Interviewer: The surface this antibody Fv covers is a patch of loops and nearby strands on a bacterial MaoC family dehydratase.

The target sequence is: MKATRIKVFSDEDIRKFAEVSGDTNAIHLDDEYAAKSRFGKRIVHGMLTASVVSAILGIDFPGLGTVYLSQSLQFKAPVFIGDQITAQVELIKYREERRIATFRTTCTNQDGVLVLDGEAVVLVPEG

The starting heavy and light chains are: VH: QVQLQQSGPRLVRPSQTLSLTCAISGDSVDSEFILWSWIRQSPSRGLEWLGRTLYQDEWVNYYAVSVKSRITVNPDTSRNQFTLQLNSVTPEDTALYYCARTDQGYDRARLSFYWGQGTLVTVSS VL: QSALTQPASVSGSPGQSITISCTGTSSDVGGFNAVSWYQQHPDKAPKVLLYDVSDRPSGVSSRFSGSKSGNTASLTISGLQAEDQADYHCSSSDTNANKVFGGGTKLTVL

This is the structural model for those sequences.
């Protein structure tokens, strides 16, 4: 049982996330700084990439009424502006008596490279 | 310095399996973030990506839709190489076959691209 | 029949600038920044000129530049030289984590 979303992050997305989160690190916002870094260009905030997982859980599967209890994250590779990110959630455990589901949560880029891996634990809505 | 050395037969009969090997020096086939790919080139279809393998905690393979039912790409860590197997070949599979290495890692300053020398494989009776 | 459309040939004189187009769809070229360009001289393996639309590997001349608008990527070669006479290919990742190529463009330096 799996659900996915595809997101391509723009410069505008990064700037909005920086404004909302306060993470204004130059590696995300300053082309000149990023060009001198090991990455060679600006990278998307790891937490912004992870946020697509939240959209799947809250909207698609299990969907409206889902309560996020925990999320582990490992950042496996950088994400650049213009990359295609496929976020996926896969149900790996469900305790029906408590309505607690555990999902493996991953993000892969347009070449199938894993950029984010982790687990989410959620309370599934009634009904 | 990374080098890719290809080997394998140059003539294969229809319905048989085409097998090619790409031996790696200067790198390990199980290096993380490296795409180990097979591409072929023919006058009628130009360049055609066939598939690739990638190691990230486990081996992950992707294959082109056009050959997905017939292709396997196998890494071999003990010999430091990766192979292409293409089953049930026809004359349409006659092409110049390349292996390639693409770096997708964290260190952008070391991003590199290497191709093997090419192996012309003819499929005919 | 190639997934991406390139002109079959282009020509230019030494010192001129030329542009080679690569047109795909919103599921490849237009959807994300994963276009690569390759130079191929006769009897040689392709060599990467650009990746991620406009990025140059170490050792590639700044005379080669790339851009994208909508579903069309472009390779521009400025200051055309005799040794630029070659075949040029484009590729893009697609939404299925596959790689698709253009049909190739033969550049003739006059």
């Amino acid at each position: 049982m799996k659900a996915t979303r595809i997101k391509v992050f723009s410069d505008e997305d990064i700037r909005k996330f920086a404004e909302v989160s306060g993470d204004t690190n130059a590696i995300h916002l300053d082309d000149e700084y990023a060009a001198k870094s090991r990455f060679g260009k600006r990278i998307v905030h790891g937490m912004l990439t992870a946020s697509v997982v939240s959209a799947i859980l809250g909207i698609d599967f299990p969907g409206l009424g889902t309560v996020y209890l925990s999320q582990s994250l490992q950042f496996k590779a950088p994400v650049f502006i213009g990359d295609q990110i496929t976020a996926q959630v896969e149900l790996i455990k469900y305790r029906e008596e408590r309505r607690i589901a555990t999902f493996r949560t991953t993000c892969t880029n347009q070449d199938g490279v894993l950029v984010l891996d982790g687990e989410a634990v959620v309370l599934v809505p009634e009904g | 310095q990374v080098q890719l050395q290809q080997s394998g037969p140059r003539l294969v009969r229809p319905s048989q399996t085409l097998s090619l090997t790409c031996a790696i020096s200067g790198d390990s086939v199980d290096s993380e973030f490296i795409l180990w790919s097979w591409i072929r080139q023919s006058p009628s279809r130009g360049l055609e990506w066939l598939g690739r393998t990638l190691y990230q905690d486990e081996w992950v393979n992707y294959y082109a839709v056009s050959v997905k039912s017939r292709i396997t790409v196998n890494p071999d860590t003990s010999r430091n190489q990766f192979t292409l197997q293409l089953n049930s070949v026809t004359p349409e599979d006659t092409a110049l076959y390349y292996c390639a290495r693409t770096d997708q890692g964290y260190d952008r300053a070391r991003l590199s691209f290497y191709w093997g020398q090419g192996t012309l494989v003819t499929v005919s009776s | 029949q190639s997934a991406l459309t390139q002109p079959a040939s282009v020509s230019g004189s030494p010192g001129q600038s030329i542009t080679i187009s690569c047109t795909g769809t919103s599921s490849d070229v237009g959807g994300f920044n994963a276009v690569s360009w390759y130079q191929q001289h006769p009897d040689k393996a392709p060599k990467v000129l650009l990746y991620d639309v406009s990025d140059r590997p170490s050792g590639v001349s700044s005379r080669f530049s790339g851009s994208k608008s909508g579903n069309t990527a472009s390779l521009t070669i400025s200051g055309l030289q005799a040794e630029d006479q070659a075949d040029y290919h484009c590729s893009s990742s697609d939404t299925n984590a596959n790689k698709v190529f253009g049909g190739g463009t033969k550049l003739t330096v006059l």

How should we read the candidates?

Designer: Structures and outcomes alike are computed, and none comes from an assay. Each candidate is compared with its parent, the best design so far. Binder residues are marked heavy or light and numbered sequentially along each chain; unmarked residues are the target's.

Interviewer: What happens to affinity with heavy Asp57 to Glu and heavy Gly105 to Tyr?

Designer: Predicted affinity rises, and both edits carry forward. Heavy Glu57 keeps the aspartate's salt bridge with Lys76. Where glycine only grazes Pro78, heavy Tyr105 rests against Pro78, Asn109 and Val113 and hydrogen-bonds to Asn109. Heavy Arg108 also gains a salt bridge with Asp83. Filling that space plausibly helps, though neither edit is tested alone.

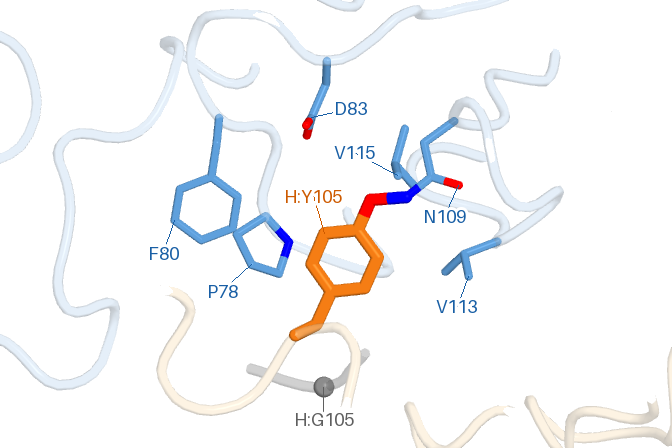
Heavy Gly105 to Tyr near Pro78, Asn109 and Val113, with the old residue gray, the new orange and the target blue. Here and below, any dashes link polar atoms that lie close in one sampled model; the description keeps to bonds found in a majority of the models.

Interviewer: Do heavy Arg52 to His and heavy Tyr106 to Arg improve, impair or maintain binding?

Designer: They likely impair it, so the parent stays. Heavy His52 preserves the hydrogen bond to the Asp111 backbone, and heavy Arg106, like the tyrosine, only brushes Arg38. The cost may be indirect, since heavy Arg108 loses its contacts with Phe39, Lys41 and Phe80.

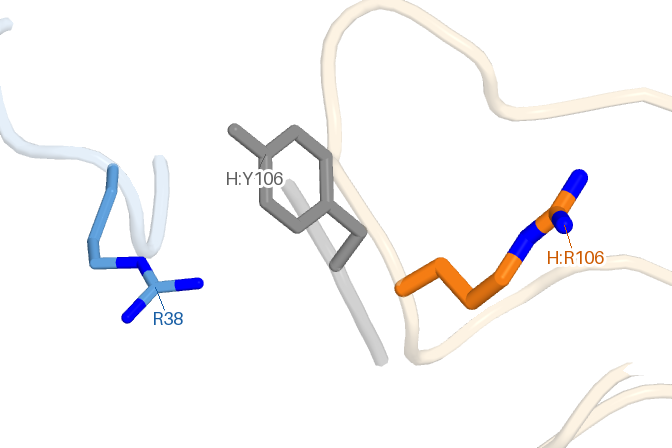
Heavy Tyr106 to Arg, beside Arg38.

Interviewer: With heavy Tyr106 to Leu and light Ala97 to Ser, is the binder stronger or weaker?

Designer: A far weaker one is predicted. Heavy Leu106 gains contact with Pro78 and a backbone hydrogen bond to Arg38, while light Ser97 stays as loosely engaged as alanine. However, heavy Arg108 shifts its backbone bond from Phe39 to Arg38 and loses Asp83, and heavy Ala109 leaves Gly40. That rearrangement may outweigh the gains.

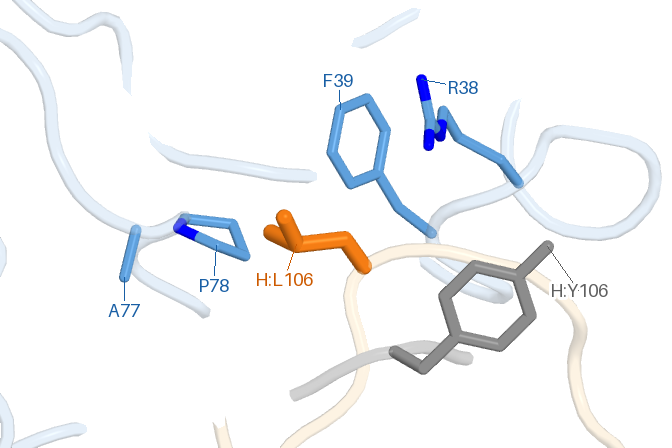
Heavy Tyr106 to Leu, with Arg38, Phe39, Ala77 and Pro78.

Interviewer: Does light Gly31 to Ala compromise binding?

Designer: Yes, severely, in the prediction. The glycine merely skims Val8, and the alanine candidate cannot be placed reliably on the target, so contacts offer no explanation. The loop may need a backbone shape that favors glycine.

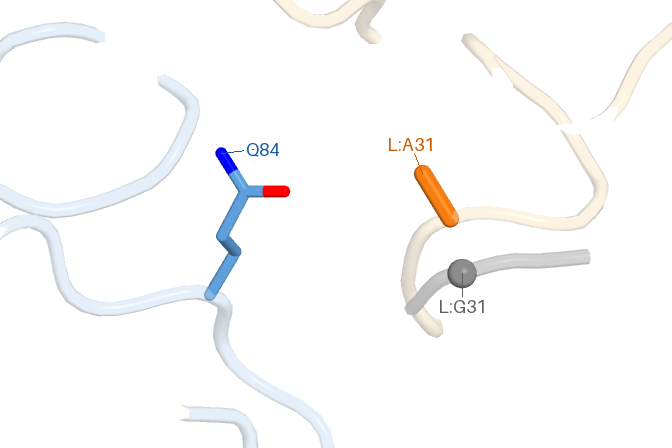
Light Gly31 to Ala, near Gln84.

Interviewer: How would binding shift with heavy Tyr105 to Gly and heavy Arg108 to Ser?

Designer: It would be expected to weaken greatly. Glycine gives up the tyrosine's hold on Pro78, Asn109 and Val113. Serine only grazes Arg38, whereas arginine bonds to the Phe39 backbone, lies against Lys41 and Phe80, and pairs with Asp83. Either loss could contribute.

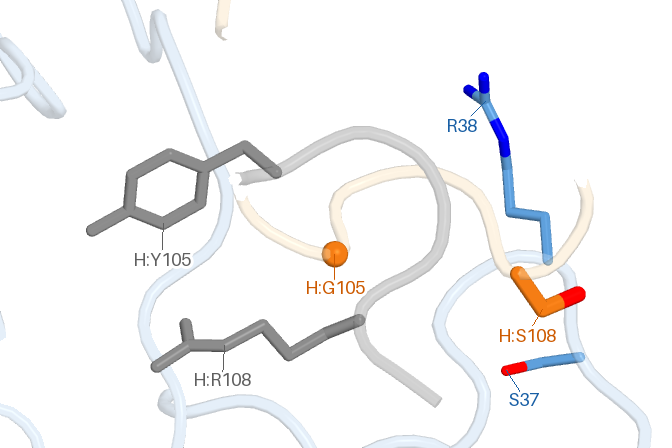
Heavy Tyr105 to Gly and heavy Arg108 to Ser near Ser37 and Arg38, with the parent overlaid on the new pose.

Interviewer: Is binding diminished by light Phe32 to Met and light Ala97 to Lys?

Designer: No, it is predicted to be enhanced, and this becomes the parent. Light Met32 keeps the phenylalanine's contacts with Gln84 and Gln110 but loses Val8. Where alanine hardly reaches the target, light Lys97 hydrogen-bonds to Thr86, Thr108 and the Asn109 backbone while lying along Gln110 and Gly112. A long chain ending in an amine seems suited to those oxygens, though the gain belongs to the pair.

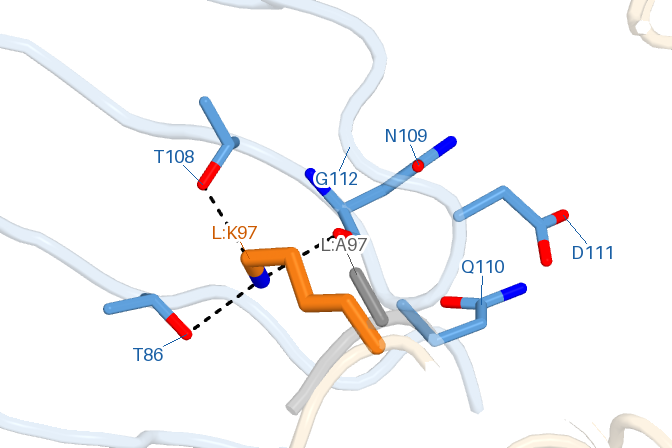
Light Ala97 to Lys, with Thr86 and Thr108 through Gly112.

Interviewer: What happens to affinity with light Ser93 to Ala?

Designer: Computed affinity holds about steady, and the parent is retained. Alanine still sits against Gln110 but lacks the serine's hydrogen bond to Asp111, and light Thr95 loses its bond to Gln84. Both bonds appear dispensable.

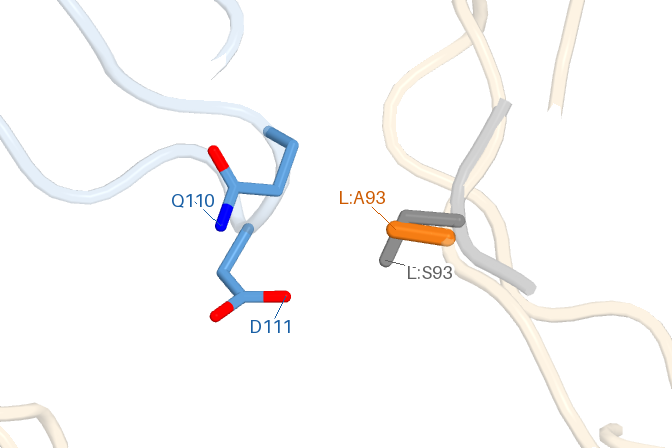
Light Ser93 to Ala, beside Gln110 and Asp111.

Interviewer: What is your estimate for light Asp55 to Gln with light Lys97 to Asn?

Designer: They likely impair binding. Neutral light Gln55 loses the salt bridge with Lys41, and light Asn97 makes none of the lysine's hydrogen bonds, probably because it is too short. The effects of charge and reach cannot be separated here.

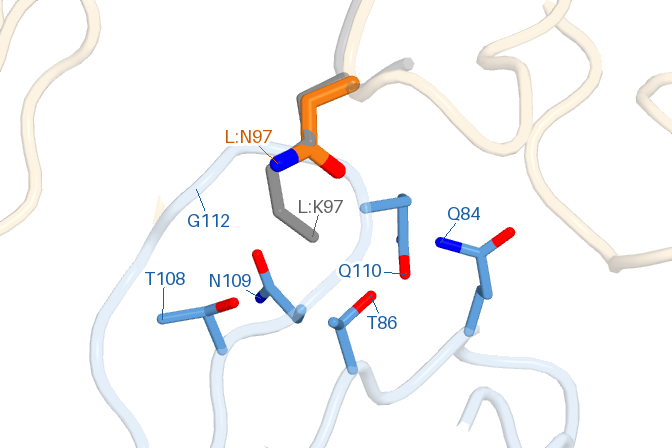
Light Lys97 to Asn, near Gln84, Thr86, Thr108 and Asn109.

Interviewer: Do heavy Leu35 to Pro and heavy Glu57 to Val make a stronger binder or a weaker one?

Designer: A much weaker one, as modelled. Proline drops the leucine's contact with Asp111, and valine cannot form the salt bridge with Lys76. Heavy Gln104 also loses its hydrogen bond to Asp111, although light Lys99 gains a salt bridge there. Proline may additionally strain the local backbone.

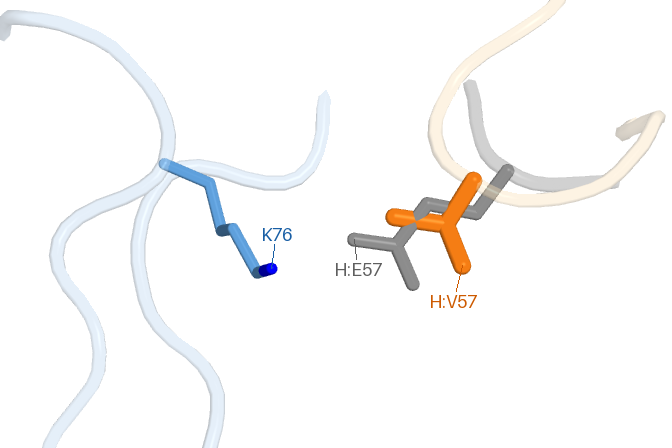
Heavy Glu57 to Val, beside Lys76.

Interviewer: Do light Gly31 to Glu and light Ser93 to Gly compromise binding?

Designer: Yes, they are predicted to. Light Glu31 remains at the fringe near Val8, and light Gly93 loses both Gln110 and Asp111. Since alanine is tolerated at light position 93, the lost Gln110 contact may matter, as may replacing light Gly31.

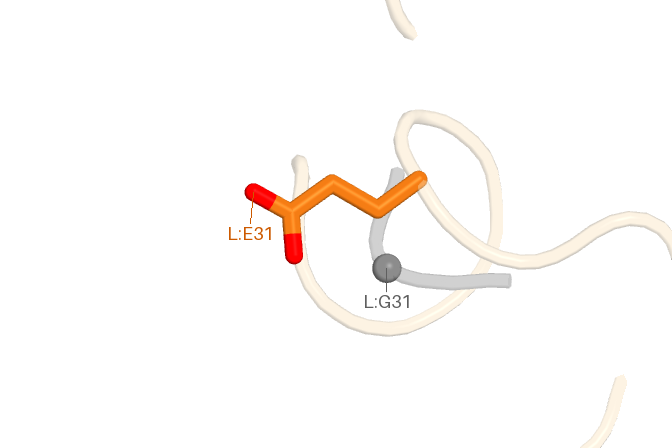
Light Gly31 to Glu, with no target residue close enough to draw.

Interviewer: How would binding shift with heavy Gln56 to Asn and light Lys97 to His?

Designer: It is expected to weaken. Heavy Asn56 keeps Leu114 and adds Val113 and a hydrogen bond to the Gly112 backbone. Light His97 bonds to the backbones of Asn109 and Gln110 but misses Thr86 and Thr108. Losing the threonines is a plausible cause, though the edits come together.

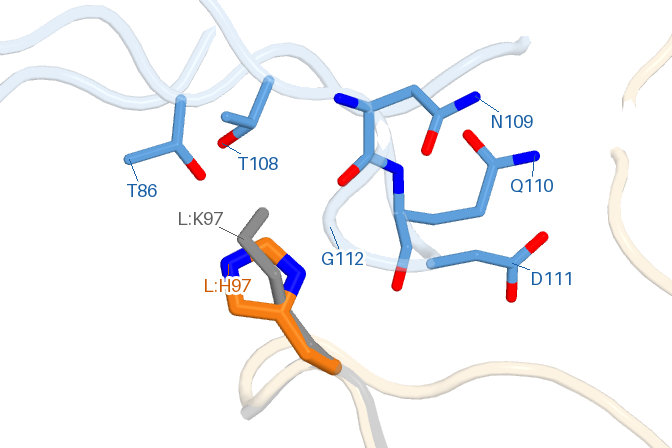
Light Lys97 to His, with Thr86 and Thr108 through Gly112.

Interviewer: Is binding diminished by heavy Glu58 to Lys?

Designer: No, modelled binding is enhanced, and the edit joins the parent. The glutamate has no lasting contact with the target, and the lysine merely comes near Arg104, a like charge that would ordinarily repel it. The contacts do not explain this gain.

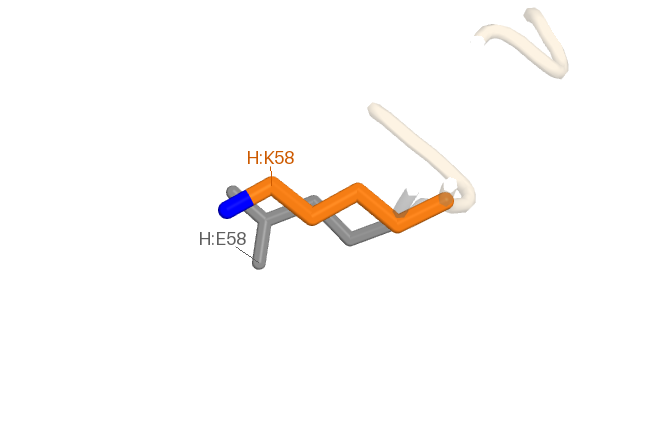
Heavy Glu58 to Lys, with no target residue close enough to draw.

Interviewer: What happens to affinity with light Lys97 to Phe?

Designer: Predicted affinity falls. The ring covers Thr86, Thr108, Asn109, Gln110 and Gly112, the same patch as lysine, but without its hydrogen bonds. As a lone edit, this suggests that the patch favors a polar tip over bulk alone.

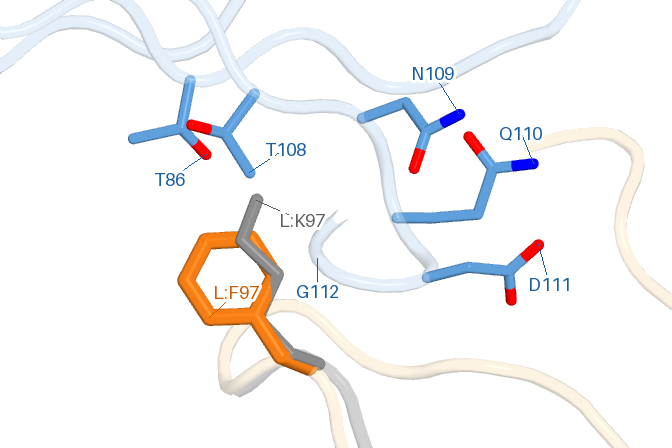
Light Lys97 to Phe, with Thr86 and Thr108 through Gly112.

Interviewer: Does heavy Arg108 to Ser by itself improve, impair or maintain binding?

Designer: It likely impairs it. Serine makes a backbone hydrogen bond with Arg38 in place of Phe39, but the Asp83 salt bridge and the contacts with Lys41 and Phe80 disappear. Heavy Ala109 also comes away from Gly40. Arginine's length and charge seem to secure this part of the loop.

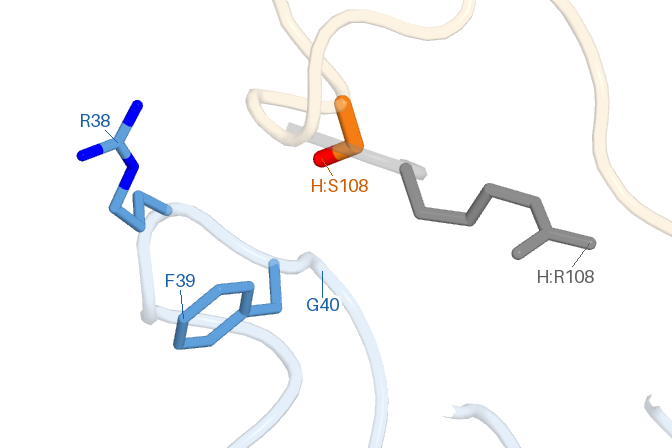
Heavy Arg108 to Ser near Arg38, Phe39 and Gly40, with the parent overlaid on the new pose.

Interviewer: Is a candidate with heavy Ala109 to Thr and light Asp52 to Gln stronger or weaker than the parent?

Designer: Weaker, by prediction. Alanine fits against Gly40, whereas the bulkier threonine only brushes Arg38, and heavy Arg108 again loses Phe39 and Asp83. Light Gln52 trades the salt bridge with Lys41 for a hydrogen bond. Crowding, lost charge or both could be responsible.

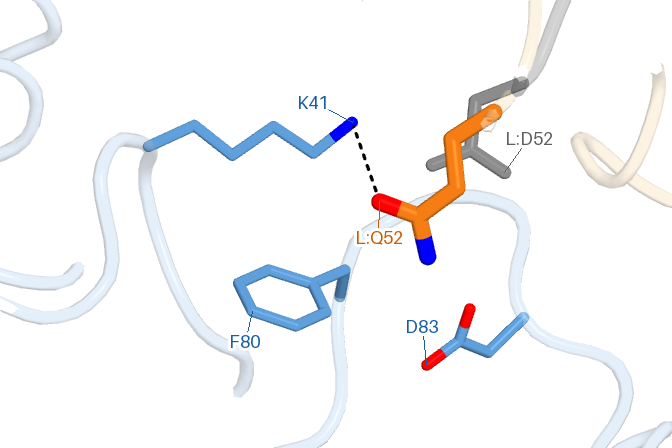
Light Asp52 to Gln, with Lys41, Phe80 and Asp83.

Interviewer: Do light Gly31 to Arg and light Asp94 to Pro compromise binding?

Designer: Yes, the computed loss is large. Both positions make only glancing contact before and after, but light Met32 loses Gln110 and heavy Gln104 no longer rests against Asp111. Removing glycine and adding proline may distort the loops; the contacts at the edited positions explain little.

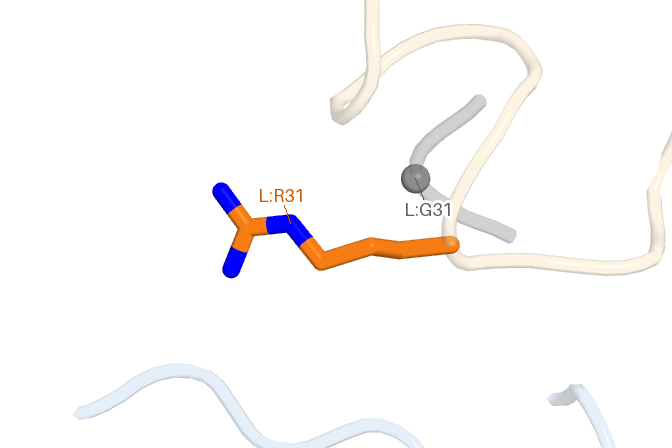
Light Gly31 to Arg, with no target residue close enough to draw.

Interviewer: Which design is best overall?

Designer: The one carrying heavy Asp57 to Glu, heavy Glu58 to Lys, heavy Gly105 to Tyr, light Phe32 to Met and light Ala97 to Lys. It is predicted to bind far better than the start, with a confidently modelled interface.

Its sequences are: VH: QVQLQQSGPRLVRPSQTLSLTCAISGDSVDSEFILWSWIRQSPSRGLEWLGRTLYQEKWVNYYAVSVKSRITVNPDTSRNQFTLQLNSVTPEDTALYYCARTDQYYDRARLSFYWGQGTLVTVSS VL: QSALTQPASVSGSPGQSITISCTGTSSDVGGMNAVSWYQQHPDKAPKVLLYDVSDRPSGVSSRFSGSKSGNTASLTISGLQAEDQADYHCSSSDTNKNKVFGGGTKLTVL

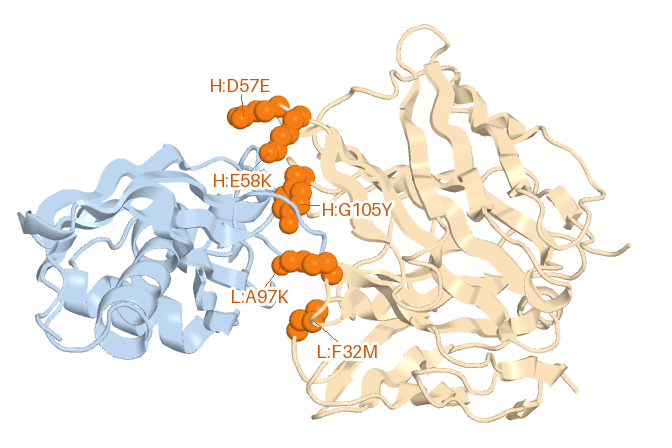
The final complex, with the target pale blue, the binder pale orange and side chains that differ from the start as orange spheres.

Interviewer: So what does this target want from a binder?

Designer: The predictions most clearly favor two long, positive side chains: heavy Arg108 reaching Asp83, and light Lys97 donating hydrogen bonds to Thr86, Thr108 and the Asn109 backbone. With less certainty, because the evidence comes from paired edits, they favor tyrosine at heavy position 105 against Pro78, small heavy Ala109 against Gly40, and heavy Leu35 against Asp111. The same goes for acids facing the target's lysines: heavy Glu57 at Lys76, and light Asp52 and Asp55 at Lys41. Heavy Lys58 is favored for unclear reasons, and light position 93 accepts serine or alanine.

They argue against neutralizing those acids, shortening heavy Arg108, or putting a short or aromatic side chain at light position 97. Candidates that introduce proline or replace light Gly31 or heavy Tyr106 also fare worse, which suggests preserving loop shape even where a residue scarcely meets the target.